Side-chain substitutions in a nanobody directed at a Nocardia SnoaL-like protein

The site on this SnoaL-like domain-containing protein from Nocardia posed a problem of mixed chemistry. Its largely helical surface set aliphatic side chains and prolines beside acidic and hydroxyl-bearing residues, so a binder had to cover nonpolar carbon without stranding polar groups away from water. No experiments were involved, and all structures and binding effects were computational predictions.

Target sequence: MGTTPIEPRALTEREIGVVTRLLSAGAAGSADYLAQIPSARIIATWGAGSPSVDVVVSAASATASGVTDGIFASGGVTDRAGAPIGEVMLWVEHGRLSAIEYAWYTDARPTSLPDPAQIEV

Starting nanobody (VHH) sequence: QVQLVESGGGLVQAGGSLRLSCAASGNIAEVVIVGWYRQTPGSQRELVATIVYINGRKAGNTNYVDSVKGRFTISGDNAKNTVYLQMSSLKPEDTAVYYCNLYQIDIPTVSVWDYWGQGTQVTVSS

This is the structural model for those sequences.
């Protein structure tokens, strides 16, 4: 899936909520990634209108040690009836936040990240 | 509402030390990311150091921009709701306005509150 560059912007409150919800699971390094949120910027989407995004973080921000690149945290997404509708994933690279991914099980791609309350961690 | 009181700035000779303080009062959110930033005229604010609190307890590691590692230390005193920046071995390039930032995330409502101090001048003469 290609990416669509955008003018760099801060995370929205929805994006912050999803990241914070995923990091609340308490894995080693989570607090270091929380510290990256204020300086984090969205620089691309995973296709026009996609809720999945690329993240860059200042070189001055904390890096988490002792973790590998890839998916640091994930959570299943359910609808109001409790049915699974997708999964959100928080990607890291070189100890820095690198992407927020929303994978969906529904026929149509969602246009926004889920409500953090819908994420099972 | 949170109010911030910064103190400790001033004029100091190169090689000297200063201690900046940032005291917070008011309702404190579940997740608080405290940052010290600095800014010179014509530049964007630069993050200098961070410390994270979750439910009033320090979490994770403190972090520093490379140019201050080994010379500056960020720390906190939970009993006083105060965060400090101890600045040692000061250099002329450390001259800037220093700002305290409380970046607060209220998880139940997913609300973000971003509070800044007024800034305090640090001037390092050669």
């Amino acid at each position: 899936m290609g990416t669509t560059p955008i003018e760099p912007r801060a995370l929205t409150e929805r994006e912050i909520g999803v990241v914070t919800r995923l990091l609340s699971a308490g894995a080693a390094g989570s607090a270091d990634y929380l510290a990256q949120i204020p300086s984090a910027r969205i620089i691309a989407t995973w296709g026009a209108g996609s809720p999945s995004v690329d993240v860059v973080v200042s070189a001055a921000s904390a890096t988490a040690s002792g973790v590998t690149d890839g998916i640091f945290a994930s959570g299943g997404v359910t609808d109001r009836a409790g049915a699974p509708i997708g999964e959100v994933m928080l990607w890291v690279e070189h100890g820095r936040l690198s992407a927020i991914e929303y994978a969906w099980y529904t026929d149509a791609r969602p246009t926004s990240l889920p409500d953090p309350a819908q994420i099972e961690v | 509402q949170v109010q911030l009181v910064e103190s400790g700035g001033g004029l100091v000779q190169a090689g000297g030390s200063l201690r900046l303080s940032c005291a917070a009062s008011g309702n404190i959110a579940e997740v608080v990311i405290v940052g010290w930033y600095r800014q010179t005229p014509g530049s964007q604010r630069e993050l200098v150091a961070t410390i994270v609190y979750i439910n009033g307890r320090k979490a994770g590691n403190t972090n520093y921009v490379d140019s201050v590692k080994g010379r500056f230390t960020i720390s906190g005193d939970n009993a006083k709701n105060t965060v400090y920046l101890q600045m040692s071995s000061l250099k002329p390039e450390d001259t800037a306005v220093y700002y305290c930032n409380l970046y607060q995330i209220d998880i139940p409502t997913v609300s973000v509150w971003d509070y800044w101090g007024q800034g305090t001048q640090v001037t390092v003469s050669s």

Residues were numbered sequentially along each chain, not by an antibody scheme. In the starting model, binder I33 in CDR1 lay against target L34, A35 and P38, while V52 and I54 in CDR2 met target A35 and L34, respectively. In CDR3, Y103 covered target I37 and P38, and I105, I107, V110 and V112 spread over target I16, G17, T20 and P116. Framework N61 hydrogen-bonded to target D32. Each candidate was built from and compared with the template, meaning the best design up to that point.

With Y103M, the predicted hold of the binder on the target loosened. Methionine at this CDR3 position still reached target P38 but no longer I37. Elsewhere, binder N61 lost a hydrogen bond to target D32, and binder I105 gained a contact with target T20. A flexible thioether chain probably covered the isoleucine and proline less well than a flat ring. The starting design remained the template.

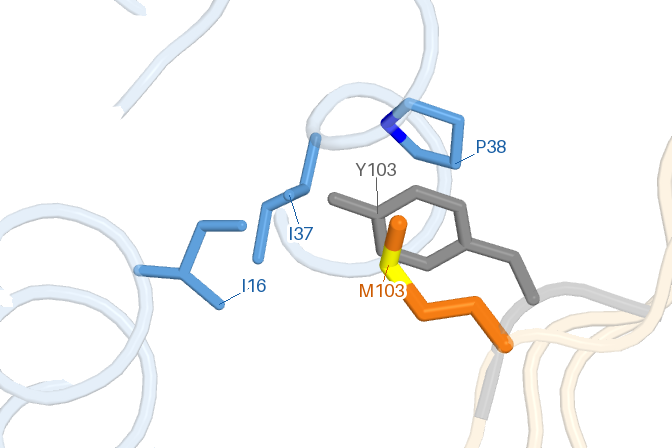
Y103M is shown with target I16, I37 and P38, with the old side chain in gray, the new one in orange and target residues in blue. The close-ups each come from a single predicted structure, whose polar contacts are dashed; the text counts only contacts that most of the models share.

For the candidate combining I33L and Y103D, the computed verdict was a severely impaired binder. It could not be placed reliably on the target, whereas the original pair had covered target L34, A35, I37 and P38. A short, charged aspartate would be costly to bury on that surface, but leucine also altered the shape of the CDR1 side chain, and the two effects could not be separated.

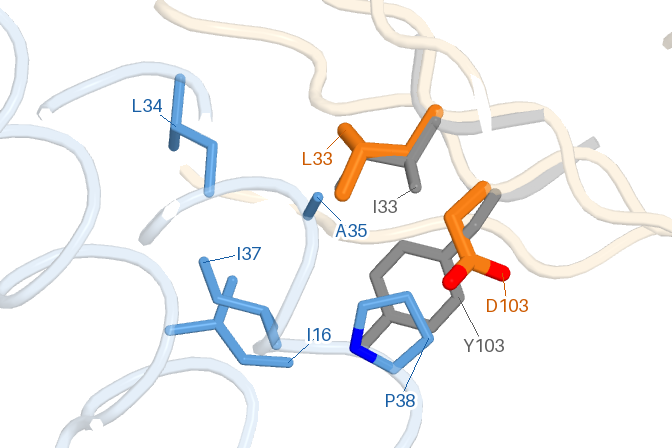
I33L and Y103D are laid onto the template's pose beside target I16, L34, A35, I37 and P38.

Here Y103F raised predicted binding. Phenylalanine kept the contacts with target I37 and P38 and added I16, while binder I105 picked up target T20. The substitution removed only a hydroxyl, which suggested that a wholly nonpolar ring settled more comfortably among these hydrocarbon side chains. This candidate became the template.

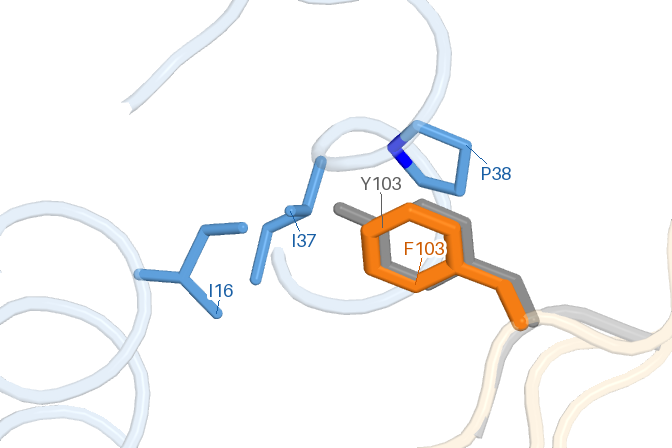
Y103F is shown with target I16, I37 and P38.

In the S111T candidate, the binder's modelled hold on the target was essentially unchanged. The CDR3 serine had made no consistent contact, and threonine only grazed target E13, while binder I105 lost its contact with target T20. An added methyl group at the margin of the interface apparently offered little, and the substitution was not retained.

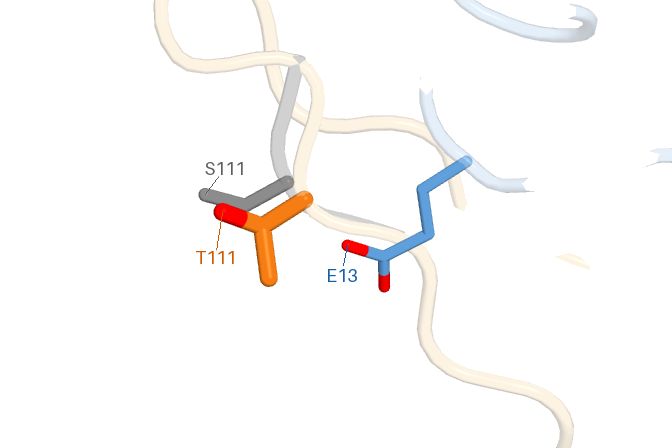
S111T is shown with target E13.

With F103V, the predicted hold loosened sharply. The ring had spanned target I16, I37 and P38, but the valine candidate yielded no dependable bound arrangement. Valine is nonpolar but short and branched next to the backbone, so hydrophobicity without the ring's reach and shape seemed insufficient.

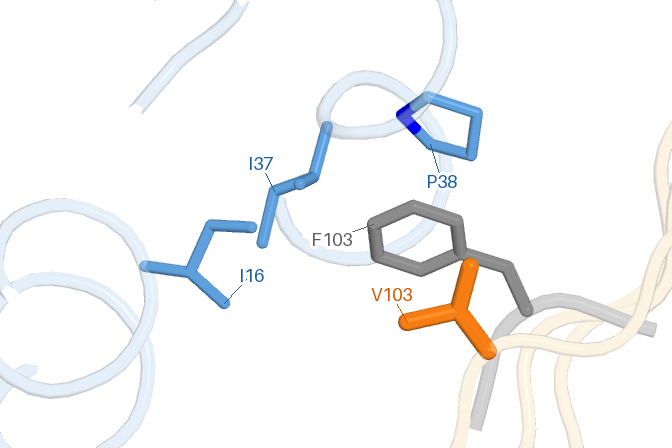
F103V is shown with target I16, I37 and P38.

The computed verdict on I54Y was an impaired binder. Isoleucine at this CDR2 position had rested on target L34, whereas tyrosine found no lasting contact. The larger, more rigid side chain may have been unable to turn toward the leucine in the same way. The template kept I54.

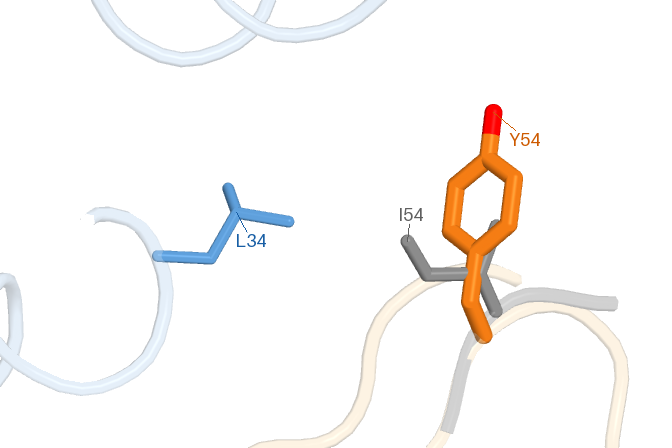
I54Y is shown with target L34.

Here I33Q greatly lowered predicted binding. In the template, this CDR1 isoleucine lay against target L34 and P38; with glutamine, the position of the binder became uncertain. Those target side chains offered no hydrogen-bonding partners, so an amide would probably give up its water without compensation.

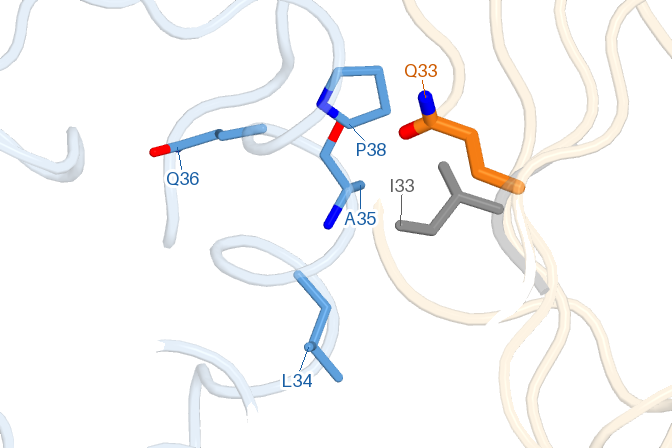
I33Q is shown with target L34, A35, Q36 and P38.

In the candidate carrying V31I and P108D, the binder's predicted hold was stronger. Valine in CDR1 had only brushed target L34, and isoleucine, longer by one carbon, packed against it. Position 108 in CDR3 made no persistent contact as either proline or aspartate, and framework V65 regained a contact with target A60 that had been present at the start. Closer packing on L34 was a plausible explanation, but neither substitution was tested alone, and an effect of P108D on loop shape or charge remained possible. Both joined Y103F in the template.

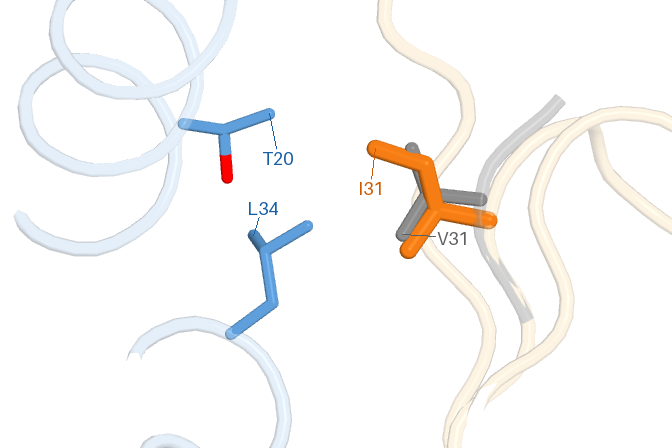
V31I is shown with target T20 and L34.

With I31A and F103M together, the modelled hold loosened drastically. No trustworthy complex was obtained to compare with the template, in which I31 met target L34 and F103 met target I16, I37 and P38. Shortening one side chain and replacing the ring of the other probably removed packing in both places. Methionine had already fared worse than tyrosine at position 103, although its share of this loss was unknown.

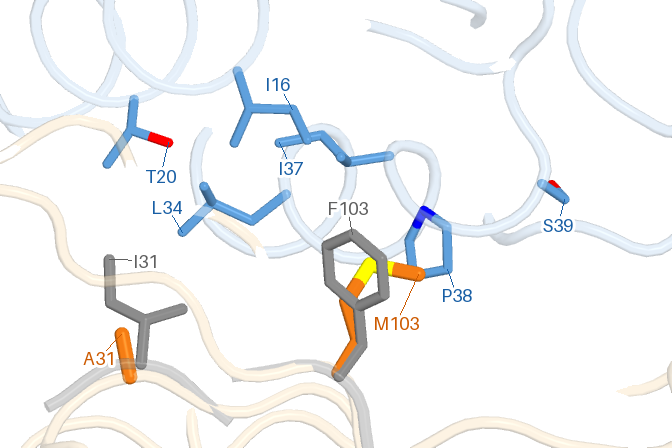
I31A and F103M are laid onto the template's pose beside target I16, T20, L34, I37, P38 and S39.

For V52M, the prediction was an impaired binder. Valine in CDR2 had touched only target A35, and methionine extended to A31 and L34 as well. Framework N63 gained a contact with target A60 and a hydrogen bond to the backbone of target S61, but binder I33 lost target L34. The added contacts did not explain the outcome; possibly the longer chain displaced I33 from a more valuable interaction. The template kept V52.

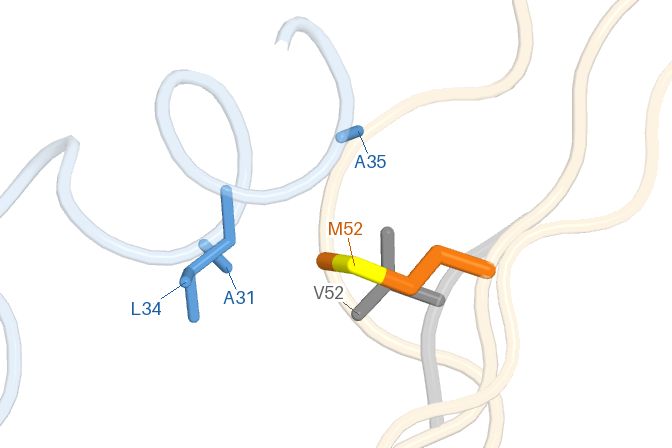
V52M is shown with target A31, L34 and A35.

Here F103I lowered computed binding by a wide margin. The candidate had no well-defined placement on the target, so its contacts could not be assigned. Isoleucine shares valine's branching and lacks a flat face, and the result supported the inference that target I16, I37 and P38 were better covered by an aromatic ring.

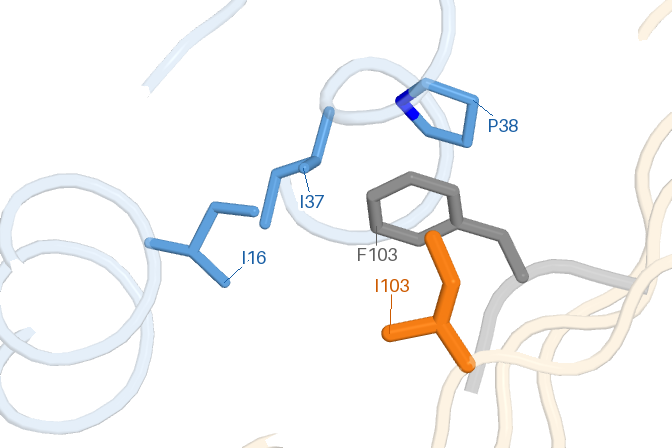
F103I is shown with target I16, I37 and P38.

In the I33N candidate, the binder's expected hold was far weaker. Isoleucine had bridged target L34, A35 and P38, and no reliable binding mode emerged with asparagine. Because asparagine is not much smaller than isoleucine, and the longer glutamine had fared similarly, polarity seemed a likelier cause than length.

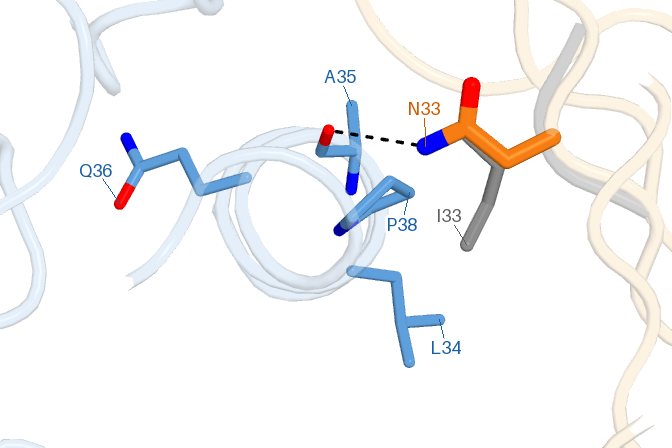
I33N is shown with target L34, A35, Q36 and P38.

With V52I and F103L, the predicted hold loosened severely. The template's valine had met target A35 and its phenylalanine target I16, I37 and P38, but the new complex was too uncertain to interpret. The loss was consistent with the other nonaromatic replacements at position 103, although crowding by the larger residue at position 52 could also have contributed.

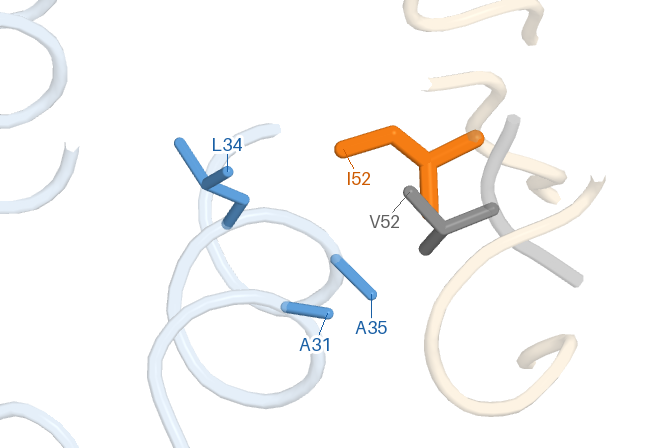
V52I is shown with target A31, L34 and A35.

The computed verdict on the CDR3 pair I105T and V110T was an impaired binder. Position 105 exchanged target I16 for T20, while position 110 kept target P116 and added E13 and R14. Binder I54, I107 and D108 also gained contacts with target L34, S24 and R21, respectively. The wider footprint apparently did not repay the loss of nonpolar packing on I16 or the cost of bringing hydroxyls into the interface, though neither substitution was isolated. The template was unchanged.

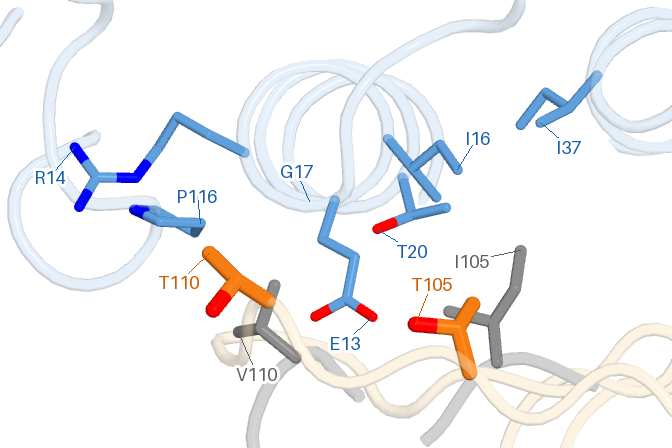
I105T and V110T are shown with target E13, R14, I16, G17, T20, I37 and P116.

Here I31W and F103K together lowered predicted binding steeply. No credible bound structure was found. Tryptophan introduced a bulky ring where isoleucine had fitted against target L34, and lysine brought a charge to the position facing target I16, I37 and P38. Either change could have disrupted the interface, and neither was retained.

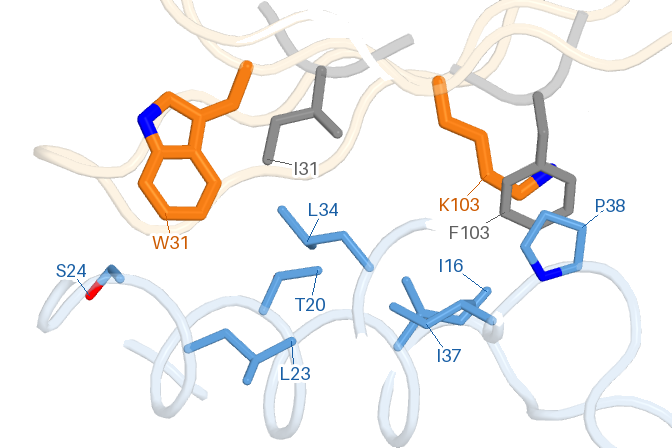
I31W and F103K are shown with target I16, T20, L23, S24, L34, I37 and P38.

The best design overall carried V31I, Y103F and P108D. It was predicted to bind far better than the starting nanobody, and its interface was modelled with moderate confidence.

Final sequence: QVQLVESGGGLVQAGGSLRLSCAASGNIAEIVIVGWYRQTPGSQRELVATIVYINGRKAGNTNYVDSVKGRFTISGDNAKNTVYLQMSSLKPEDTAVYYCNLFQIDIDTVSVWDYWGQGTQVTVSS

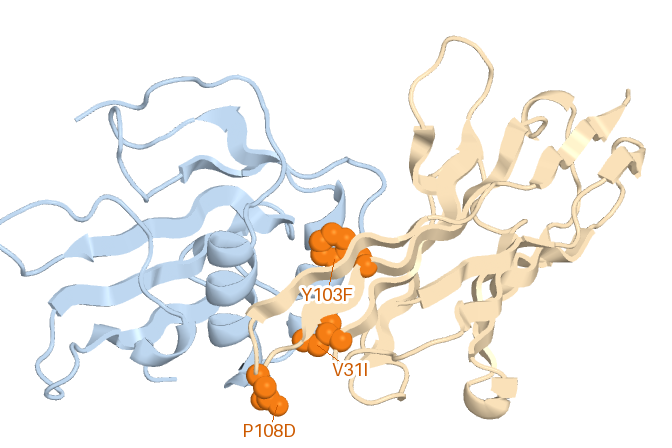
The whole final complex is shown with the target in pale blue, the binder in pale orange and the V31I, Y103F and P108D side chains as orange spheres.

Taken together, the predictions favored a binder that covered target I16, L34, A35, I37 and P38 with closely fitted nonpolar side chains. Binder positions 103 and 33 were the most sensitive of those tested singly. Position 103 was best served by phenylalanine, followed by tyrosine; methionine was poorer, and valine and isoleucine were much poorer. Position 33 favored isoleucine over either amide. Around this core, the preferred design placed I31 on target L34, a compact V52 on target A35, I105 and V112 on target I16, and V110 on target P116, although the evidence for positions 31, 105 and 110 came only from paired substitutions and V112 was never varied. The framework, also unvaried, supplied hydrogen bonds from N61 to target D32 and packing from L47, N63 and V65 on the target loop at A60 and A62.

The predictions disfavored removing the ring at position 103, putting polar or charged groups against the nonpolar patch, and enlarging V52 to methionine or I54 to tyrosine. They favored a good fit on that patch over a broader spread of contacts around it.